Target: a transcriptional regulator from Bacillales, possibly one domain of the full protein. Target sequence: MKAQIQKAFSYQQLIDMMYIAKDGSISKRRVKILSMTGDSFQAYCFLRHKKRTFKMDNVLSVMPVIHRERQII

Binder: a nanobody, numbered straight along the chain rather than by an antibody scheme. Starting sequence: EVQLVESGGGLVQAGGSLGLSCSASGLISSLLVVGWYRQAPGKQREFVARILRSGRLEYADTVKGRFTISRDNAKNTVYLQMNSLKPEDTAVYYCSSITSLVERYWGQGTLVTVSS

Predicted starting complex, target first:
């Protein structure tokens, strides 16, 4: 998982990720990774329109956002 | 689909210890997350402990230092060792898993009663 997140950061790739919160809830997050520090990363969350810090270990899956018609960033 | 079956619940005195087990119908090594939740009467279900795919262990603050989660892939079993039990630990304990398809499954639960 860390390698997938590092690759998305290096290419500035927009991703969809499934993330598990501390309370055990699972959510889908569309994010652009801004920085990586140790076992965490900071990303802009497009759903919330905010910067957020995420733990890499809590990322359950990563999918690149593939542009089909047009993409609004 | 994953079936989860908890066992090991029962009555124990405060300060005592109890071990819970959770057997899975599929390989636990293929699961993204395995863990334990609990629900006391009249309360919301709360997180207790989990093992992430990386092997990282996470605990609720209320159980740190007293509870230990582990797994044995050969026996296909997840364990919760509970030490220094308090009456506030009385609850139905649920095993839970998240599959590689990011689907959550629950066991039926096992009752733990801690008496003073």
């Amino acid at each position: 998982m860390k390698a997938q997140i590092q690759k998305a950061f290096s290419y500035q790739q927009l991703i969809d990720m499934m993330y598990i919160a501390k309370d055990g809830s699972i959510s889908k997050r569309r994010v652009k990774i801004l920085s990586m520090t140790g076992d965490s990363f900071q990303a802009y969350c497009f759903l919330r329109h905010k910067k957020r810090t995420f733990k890499m270990d809590n990322v359950l899956s990563v999918m690149p956002v593939i542009h089909r018609e047009r993409q609004i960033i | 689909e994953v079936q989860l079956v908890e066992s090991g619940g029962g009555l124990v005195q405060a300060g005592g210890s109890l071990g819970l087990s959770c057997s899975a119908s599929g390989l636990i090594s293929s699961l993204l997350v395995v863990g334990w939740y609990r629900q006391a009467p009249g309360k919301q279900r709360e997180f207790v402990a989990r093992i992430l795919r990386s092997g990282r262990l996470e605990y609720a603050d209320t159980v740190k230092g007293r509870f230990t989660i582990s797994r044995d892939n050969a026996k296909n079993t997840v364990y919760l060792q509970m030490n220094s039990l308090k009456p506030e630990d009385t609850a139905v304990y649920y095993c839970s898993s998240i599959t590689s398809l990011v689907e959550r499954y629950w066991g039926q639960g096992t009752l733990v009663t801690v008496s003073s």

The structures here are models, and every statement about binding rests on computed interface scores, not on experiments.

## Mutant 1: L52F

The first baseline is the starting design. L52 sits in CDR2 and rests against D57, on a helix of the target. The change swaps a branched aliphatic side chain for an aromatic ring.

In comparison to the baseline, the binder carrying L52F shows a predicted gain in affinity for the target. F52 now covers N58 as well as D57, and the neighboring R56 picks up an H-bond to N58. The likely reason is the broad, flat ring, which offers more surface to this helix. L52F is carried forward.

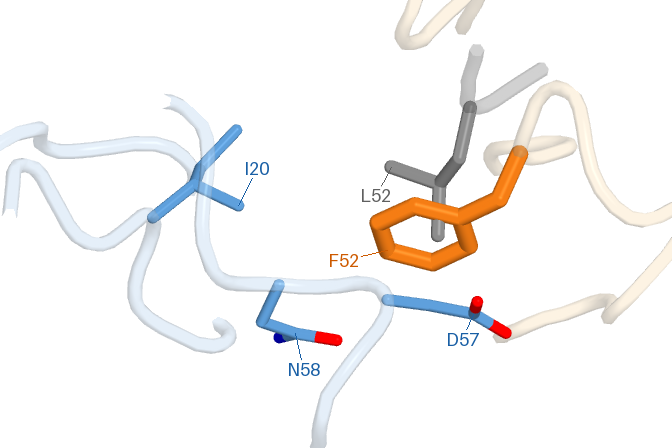
L52F beside the target's I20, D57 and N58, with the old side chain in gray, the new one in orange and the target's residues in blue. Each close-up shows one of several predicted models, with close polar atoms joined by dashes; the text goes by what most predictions agree on, which may be fewer bonds.

## Mutant 2: E58D

E58, late in CDR2, only grazes the target's N58. The change keeps the negative charge and shortens the side chain by one carbon.

E58D likely makes the binder tighter than the baseline. D58 still only grazes N58, while R50 gives up its contact with I20 and the binder's K64 no longer sits close to the like-charged K22. These shifts are small and mixed, and they don't explain the gain. E58D joins L52F in the baseline.

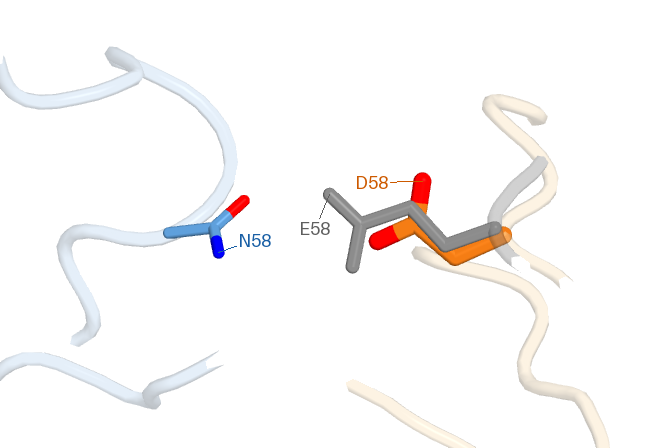
E58D beside the target's N58.

## Mutant 3: L32F/Y59G

Two changes come together. L32, in CDR1, lies against L60 on a target strand. Y59, in CDR2, brushes K22 in a target loop. The first change brings in a ring; the second removes a whole side chain.

Tried L32F/Y59G; binding to the target drops sharply, per model. F32 actually touches more than L32 did, reaching N58, V59 and L60, while G59 has no lasting contact and V102 lets go of M18. The wider reach of F32 evidently doesn't make up for what is lost, but the pair can't be split into separate effects. The baseline stays as it was.

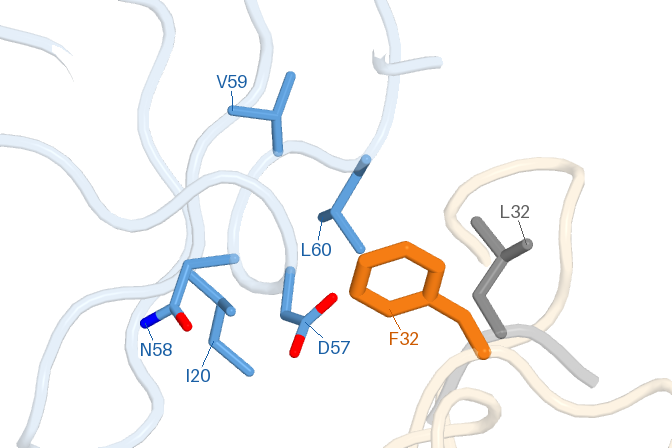
L32F beside the target's I20, D57, N58, V59 and L60.

## Mutant 4: L32M/F52Y

L32 again starts against L60. F52 now touches I20, D57 and N58. The changes put a flexible thioether at 32 and add a hydroxyl to the ring at 52.

In comparison to the baseline, the binder carrying L32M/F52Y shows a predicted loss of affinity for the target. M32 keeps L60. Y52 keeps D57 and N58 and gains an H-bond to N58, but loses I20. One possible reason is that the polar hydroxyl suits the greasy side of this pocket poorly, though L32M may share the blame. Neither change is kept.

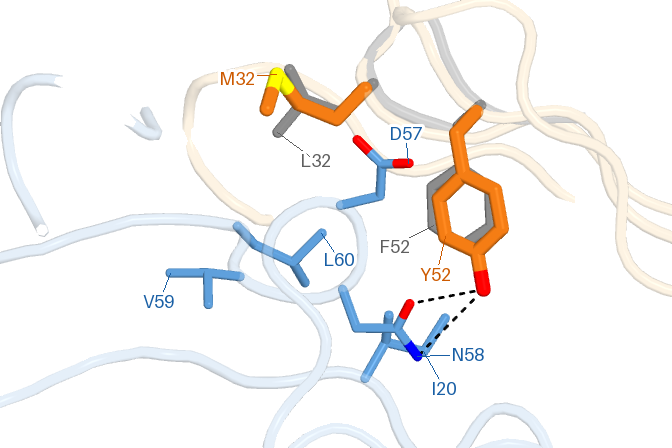
L32M/F52Y beside the target's I20, D57, N58, V59 and L60.

## Mutant 5: E103I

E103, in CDR3, has no lasting contact with the target. The change replaces an acid with a greasy, branched side chain.

E103I likely makes the binder neither tighter nor looser than the baseline. I103 doesn't touch the target either, which fits a position that faces away from the interface. The baseline is unchanged.

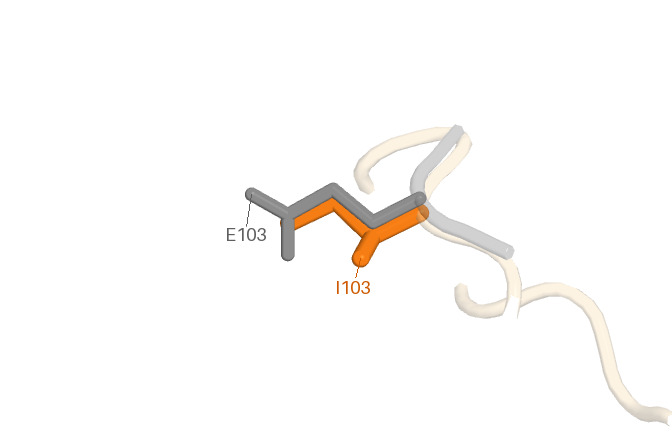
E103I, with no target residue close enough to be drawn.

## Mutant 6: R50I

R50, in CDR2, makes an H-bond to the backbone of A21 and lies along K22. The change removes its charge and all its H-bonding ability.

Tried R50I; binding to the target drops sharply, per model. I50 does no more than graze I20, and F52 loses its own contact with I20. F47 now touches K22, which doesn't compensate. The likely reason is the lost H-bond, since an aliphatic side chain can't replace it. R50 stays.

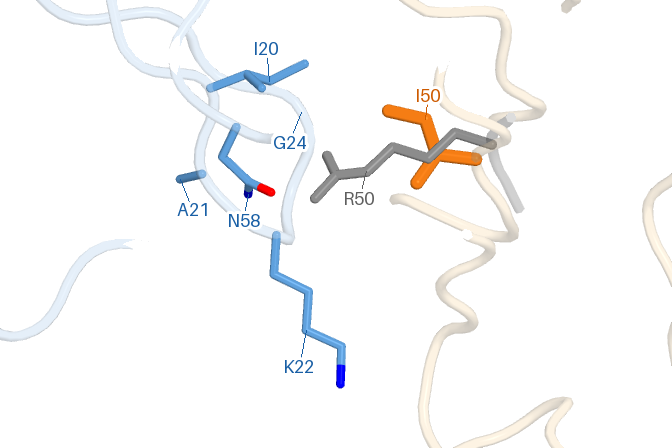
R50I beside the target's I20, A21, K22, G24 and N58.

## Mutant 7: V33W/I98L

V33, in CDR1, grazes L60. I98, in CDR3, sits among I20, I26 and L60, a greasy patch on the target's strands. One change is a large jump in size; the other only moves a branch point.

In comparison to the baseline, the binder carrying V33W/I98L shows a large predicted loss of affinity for the target. The model finds no reliable placement for this mutant, so there are no new contacts to read. The bulk of W33 may be too much for a snug spot, but I98L isn't ruled out. Both changes are dropped.

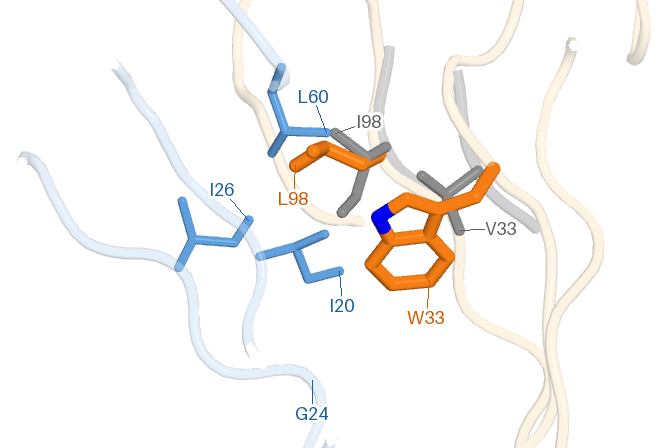
V33W/I98L laid onto the earlier design's pose, beside the target's I20, G24, I26 and L60.

## Mutant 8: R56L

R56, in CDR2, forms a salt bridge with D57 and an H-bond to N58, despite sitting near the like-charged K55. The change leaves a greasy side chain of middling size.

R56L likely makes the binder looser than the baseline. L56 still leans on D57, but the salt bridge and the H-bond are gone, and S54 loses its H-bond to D57 too. A new salt bridge from D58 to K22 doesn't make up the difference. The likely reason is that leucine leaves the charge of D57 unanswered. R56 stays.

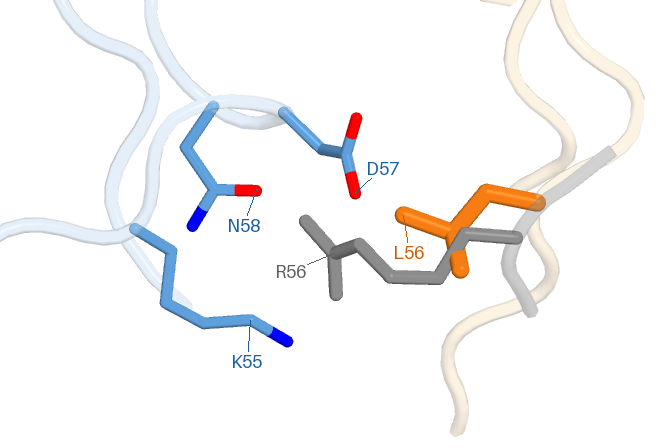
R56L beside the target's K55, D57 and N58.

## Mutant 9: Y59F

Y59 brushes K22. The change removes only the hydroxyl and keeps the ring.

Tried Y59F; binding to the target holds steady, per model. F59 brushes K22 just as Y59 did. The hydroxyl therefore seems to matter little here. The baseline keeps Y59.

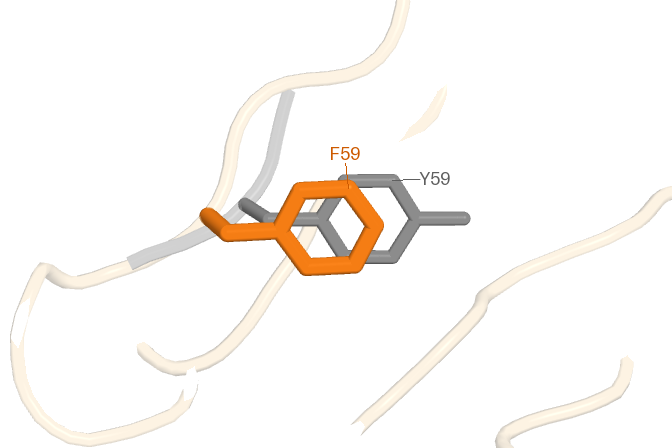
Y59F, with no target residue close enough to be drawn.

## Mutant 10: F52L/R56T

F52 covers I20, D57 and N58, and R56 holds D57 and N58. The first change undoes L52F; the second swaps a long, charged side chain for a short, polar one.

In comparison to the baseline, the binder carrying F52L/R56T shows a large predicted loss of affinity for the target. L52 touches only D57. T56 makes an H-bond to D57 but has no salt bridge and no hold on N58. Less ring surface and a missing positive charge both plausibly contribute, in unknown shares. The baseline keeps F52 and R56.

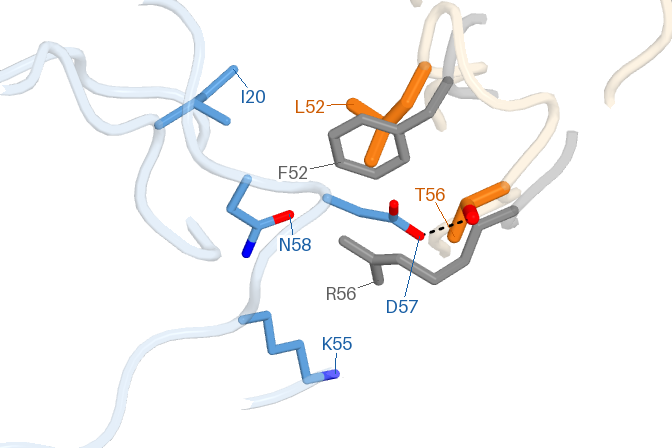
F52L/R56T beside the target's I20, K55, D57 and N58.

## Mutant 11: L32I

L32 lies against L60. The change moves the branch point and keeps the size and greasiness.

L32I likely makes the binder neither tighter nor looser than the baseline. I32 still meets L60. V102 loses I26, while F47 gains K22 and the backbone of Y59 gains an H-bond to K22. Two side chains this alike would be expected to do the same job. L32 stays.

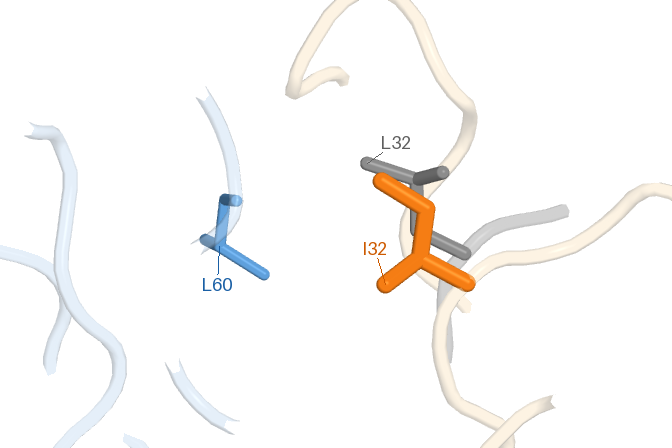
L32I beside the target's L60.

## Mutant 12: L32S/L57I

L32 lies against L60 once more, and L57, in CDR2, has no lasting contact. The changes put a small, polar side chain at 32 and a close relative of leucine at 57.

Tried L32S/L57I; binding to the target holds steady, per model. S32 just grazes L60, and I57 touches nothing on the target. The contact between L32 and L60 may thus count for little, unless L57I quietly offsets its loss. The baseline is unchanged.

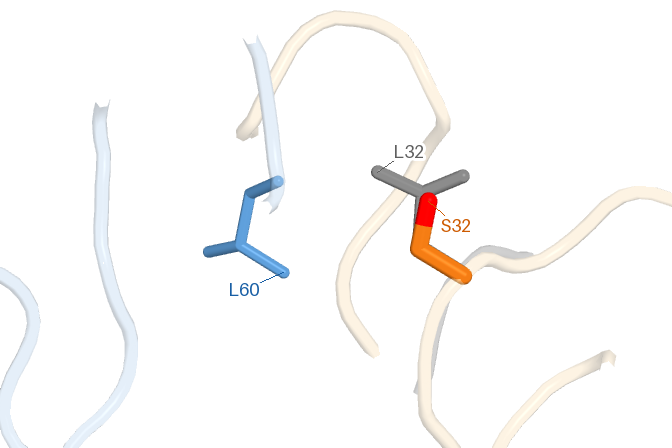
L32S beside the target's L60.

## Mutant 13: R50K/R104K

R50 makes its H-bond to the backbone of A21 and touches K22. R104, in CDR3, makes an H-bond to the backbone of G24. Both changes keep the positive charge on a slimmer end group.

In comparison to the baseline, the binder carrying R50K/R104K shows a predicted loss of affinity for the target. Yet K50 makes H-bonds to the backbones of A21 and K22 and reaches I20, and K104 keeps G24. Only V102 loses a contact, with I26. The contacts don't account for the result, and the two changes can't be told apart. Both arginines stay.

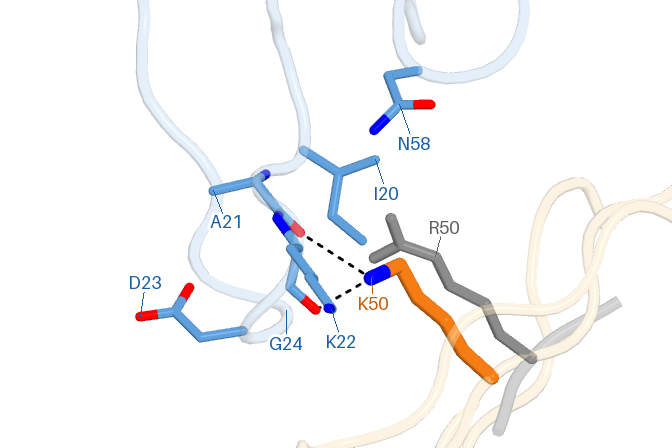
R50K beside the target's I20, A21, K22, D23, G24 and N58.

## Mutant 14: S54N

S54, in CDR2, makes an H-bond to D57. The change keeps a polar side chain but makes it larger.

S54N likely makes the binder far looser than the baseline. The model no longer settles on a trustworthy placement, so the fate of the H-bond is unknown. Asparagine can also form H-bonds, so its extra size is the likelier problem. S54 stays.

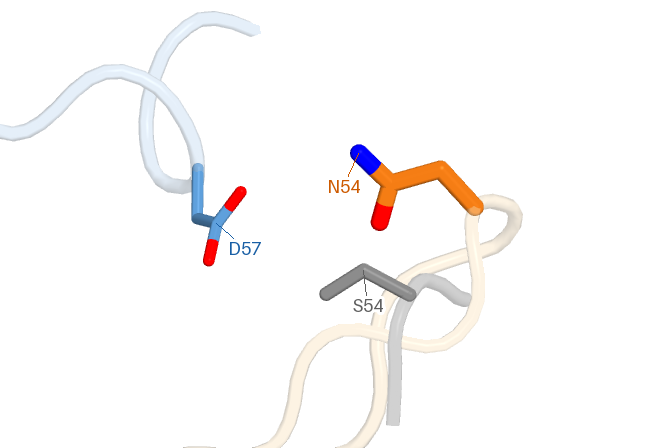
S54N beside the target's D57.

## Mutant 15: F52D

F52 covers I20, D57 and N58. The change trades the ring for a short, negatively charged side chain.

Tried F52D; binding to the target drops sharply, per model. No dependable placement comes out of the model. A second acid facing D57 would be expected to repel it, and the ring's greasy surface is gone as well. F52 stays.

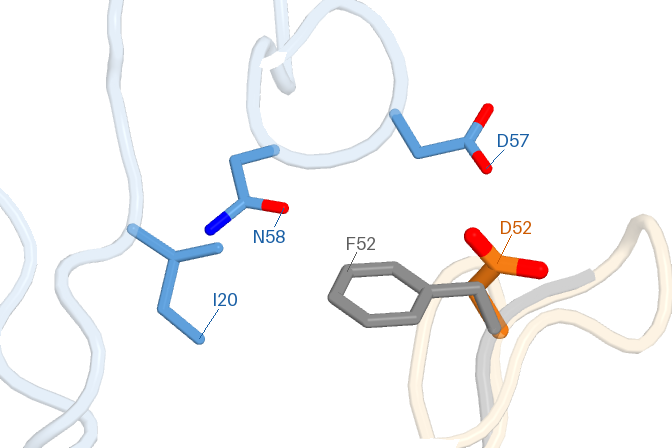
F52D laid onto the earlier design's pose, beside the target's I20, D57 and N58.

## Mutant 16: L31I/I98V

L31, in CDR1, has no lasting contact. I98 touches I20, I26 and L60. Both changes stay greasy, and the second trims one carbon.

In comparison to the baseline, the binder carrying L31I/I98V shows a predicted gain in affinity for the target. V98 keeps I26 and L60 but gives up I20, and I31 still touches nothing. F47 gains K22, while R56 shifts its packing from D57 to K55. A slightly smaller side chain may fit better at 98, but the gain belongs to the pair. Both changes are carried forward.

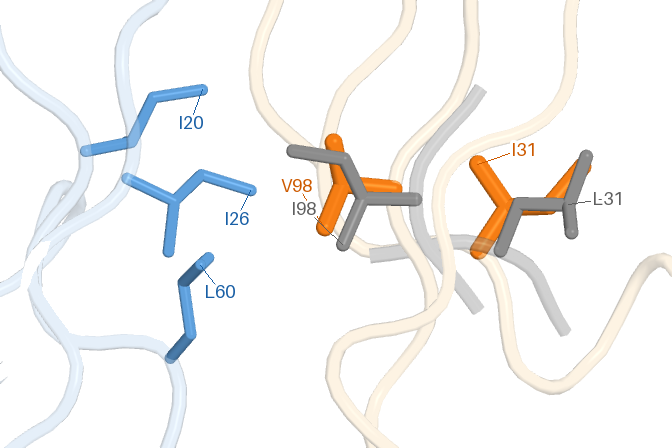
L31I/I98V beside the target's I20, I26 and L60.

## Mutant 17: F52K/R104I

In the new baseline F52 covers D57 and N58, and R104 makes its H-bond to the backbone of G24. The changes put a positive charge at 52 and remove one at 104.

F52K/R104I likely makes the binder far looser than the baseline. The whole pose shifts: K52 merely skims D57 and L60, I104 settles on M18 and I26, and L32 trades L60 for S61. Losing both the ring and the H-bond to G24 may loosen the original placement, though the share of each is unclear. The baseline stands.

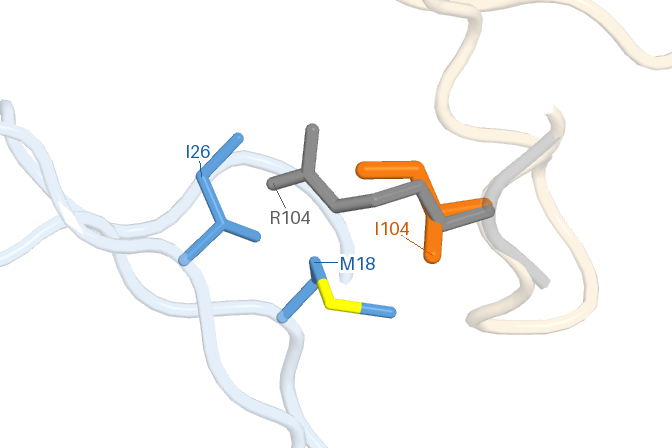
R104I beside the target's M18 and I26, with the old binder laid onto the new pose.

## Mutant 18: L101S

L101, in CDR3, has no lasting contact with the target. The change replaces a greasy side chain with a small, polar one.

Tried L101S; binding to the target holds steady, per model. S101 doesn't touch the target either, in keeping with a position outside the interface. L101 stays.

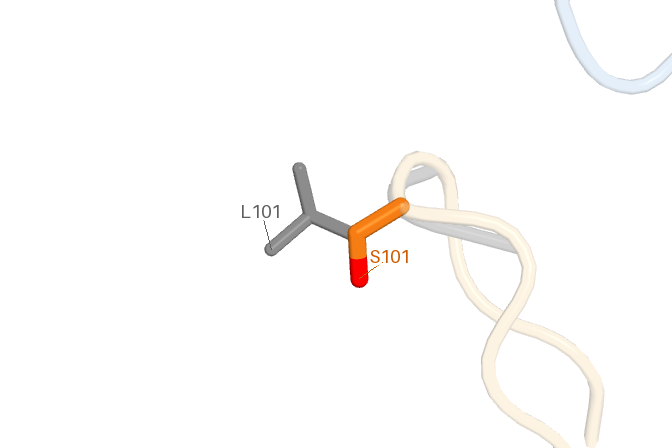
L101S, with no target residue close enough to be drawn.

## Mutant 19: R50I

This change was tried before, and now meets a baseline that also carries L31I/I98V. R50 still makes its H-bond to the backbone of A21 and lies along K22.

In comparison to the baseline, the binder carrying R50I shows a large predicted loss of affinity for the target. I50 only skims I20 and K22, and D58 moves against K22. As before, the missing H-bond to A21 is the likely reason. R50 stays.

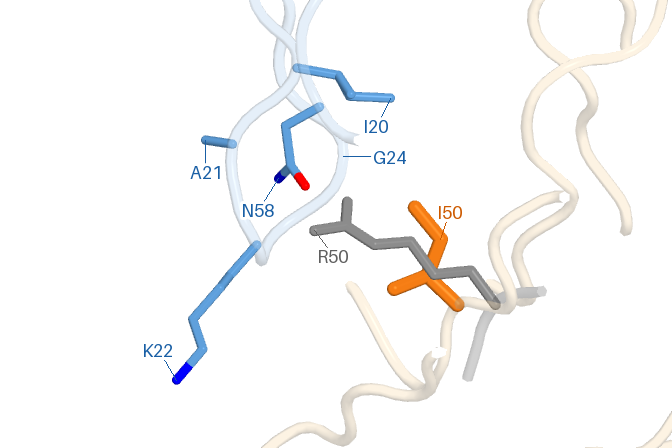
R50I beside the target's I20, A21, K22, G24 and N58.

## The final design

The best design is the last baseline, carrying L31I, L52F, E58D and I98V. It is predicted to bind far better than the start.

Final sequence: EVQLVESGGGLVQAGGSLGLSCSASGLISSILVVGWYRQAPGKQREFVARIFRSGRLDYADTVKGRFTISRDNAKNTVYLQMNSLKPEDTAVYYCSSVTSLVERYWGQGTLVTVSS

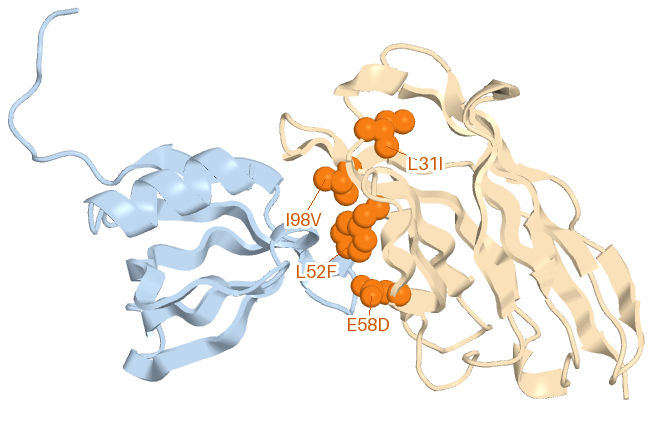
The whole final complex, with the target in pale blue, the binder in pale orange and the side chains that differ from the start as orange spheres.

## What this target wants from a binder

The predictions favor a CDR2 that grips the target's D57 and N58. Position 52 wants a plain aromatic ring: phenylalanine beats leucine on its own, aspartate fails badly, and tyrosine, leucine and lysine all sit in losing pairs. Position 56 wants arginine, which answers the charge of D57 and also reaches N58. Position 54 wants a small side chain that can form an H-bond, and serine fits where asparagine does not.

Position 50 wants arginine, for its H-bond to the backbone of A21. Isoleucine there fails twice, and lysine may be a weaker stand-in, though it was tried only alongside R104K. R104 reaches the backbone of G24 and looks worth keeping, but no mutant tests it alone.

Around I26 and L60, the predictions favor modest, greasy side chains such as V98 and V102. V102 itself was never changed, and the gain with V98 came with L31I. Great bulk at 33 looks risky, on the evidence of one pair. Position 32 tolerates isoleucine, and perhaps even serine. At 58, aspartate is favored over glutamate for reasons the contacts don't show.

Positions 101 and 103 don't touch the target, and changing them does little. What to avoid is clearer: an acid facing D57, or a greasy side chain where an arginine holds the target.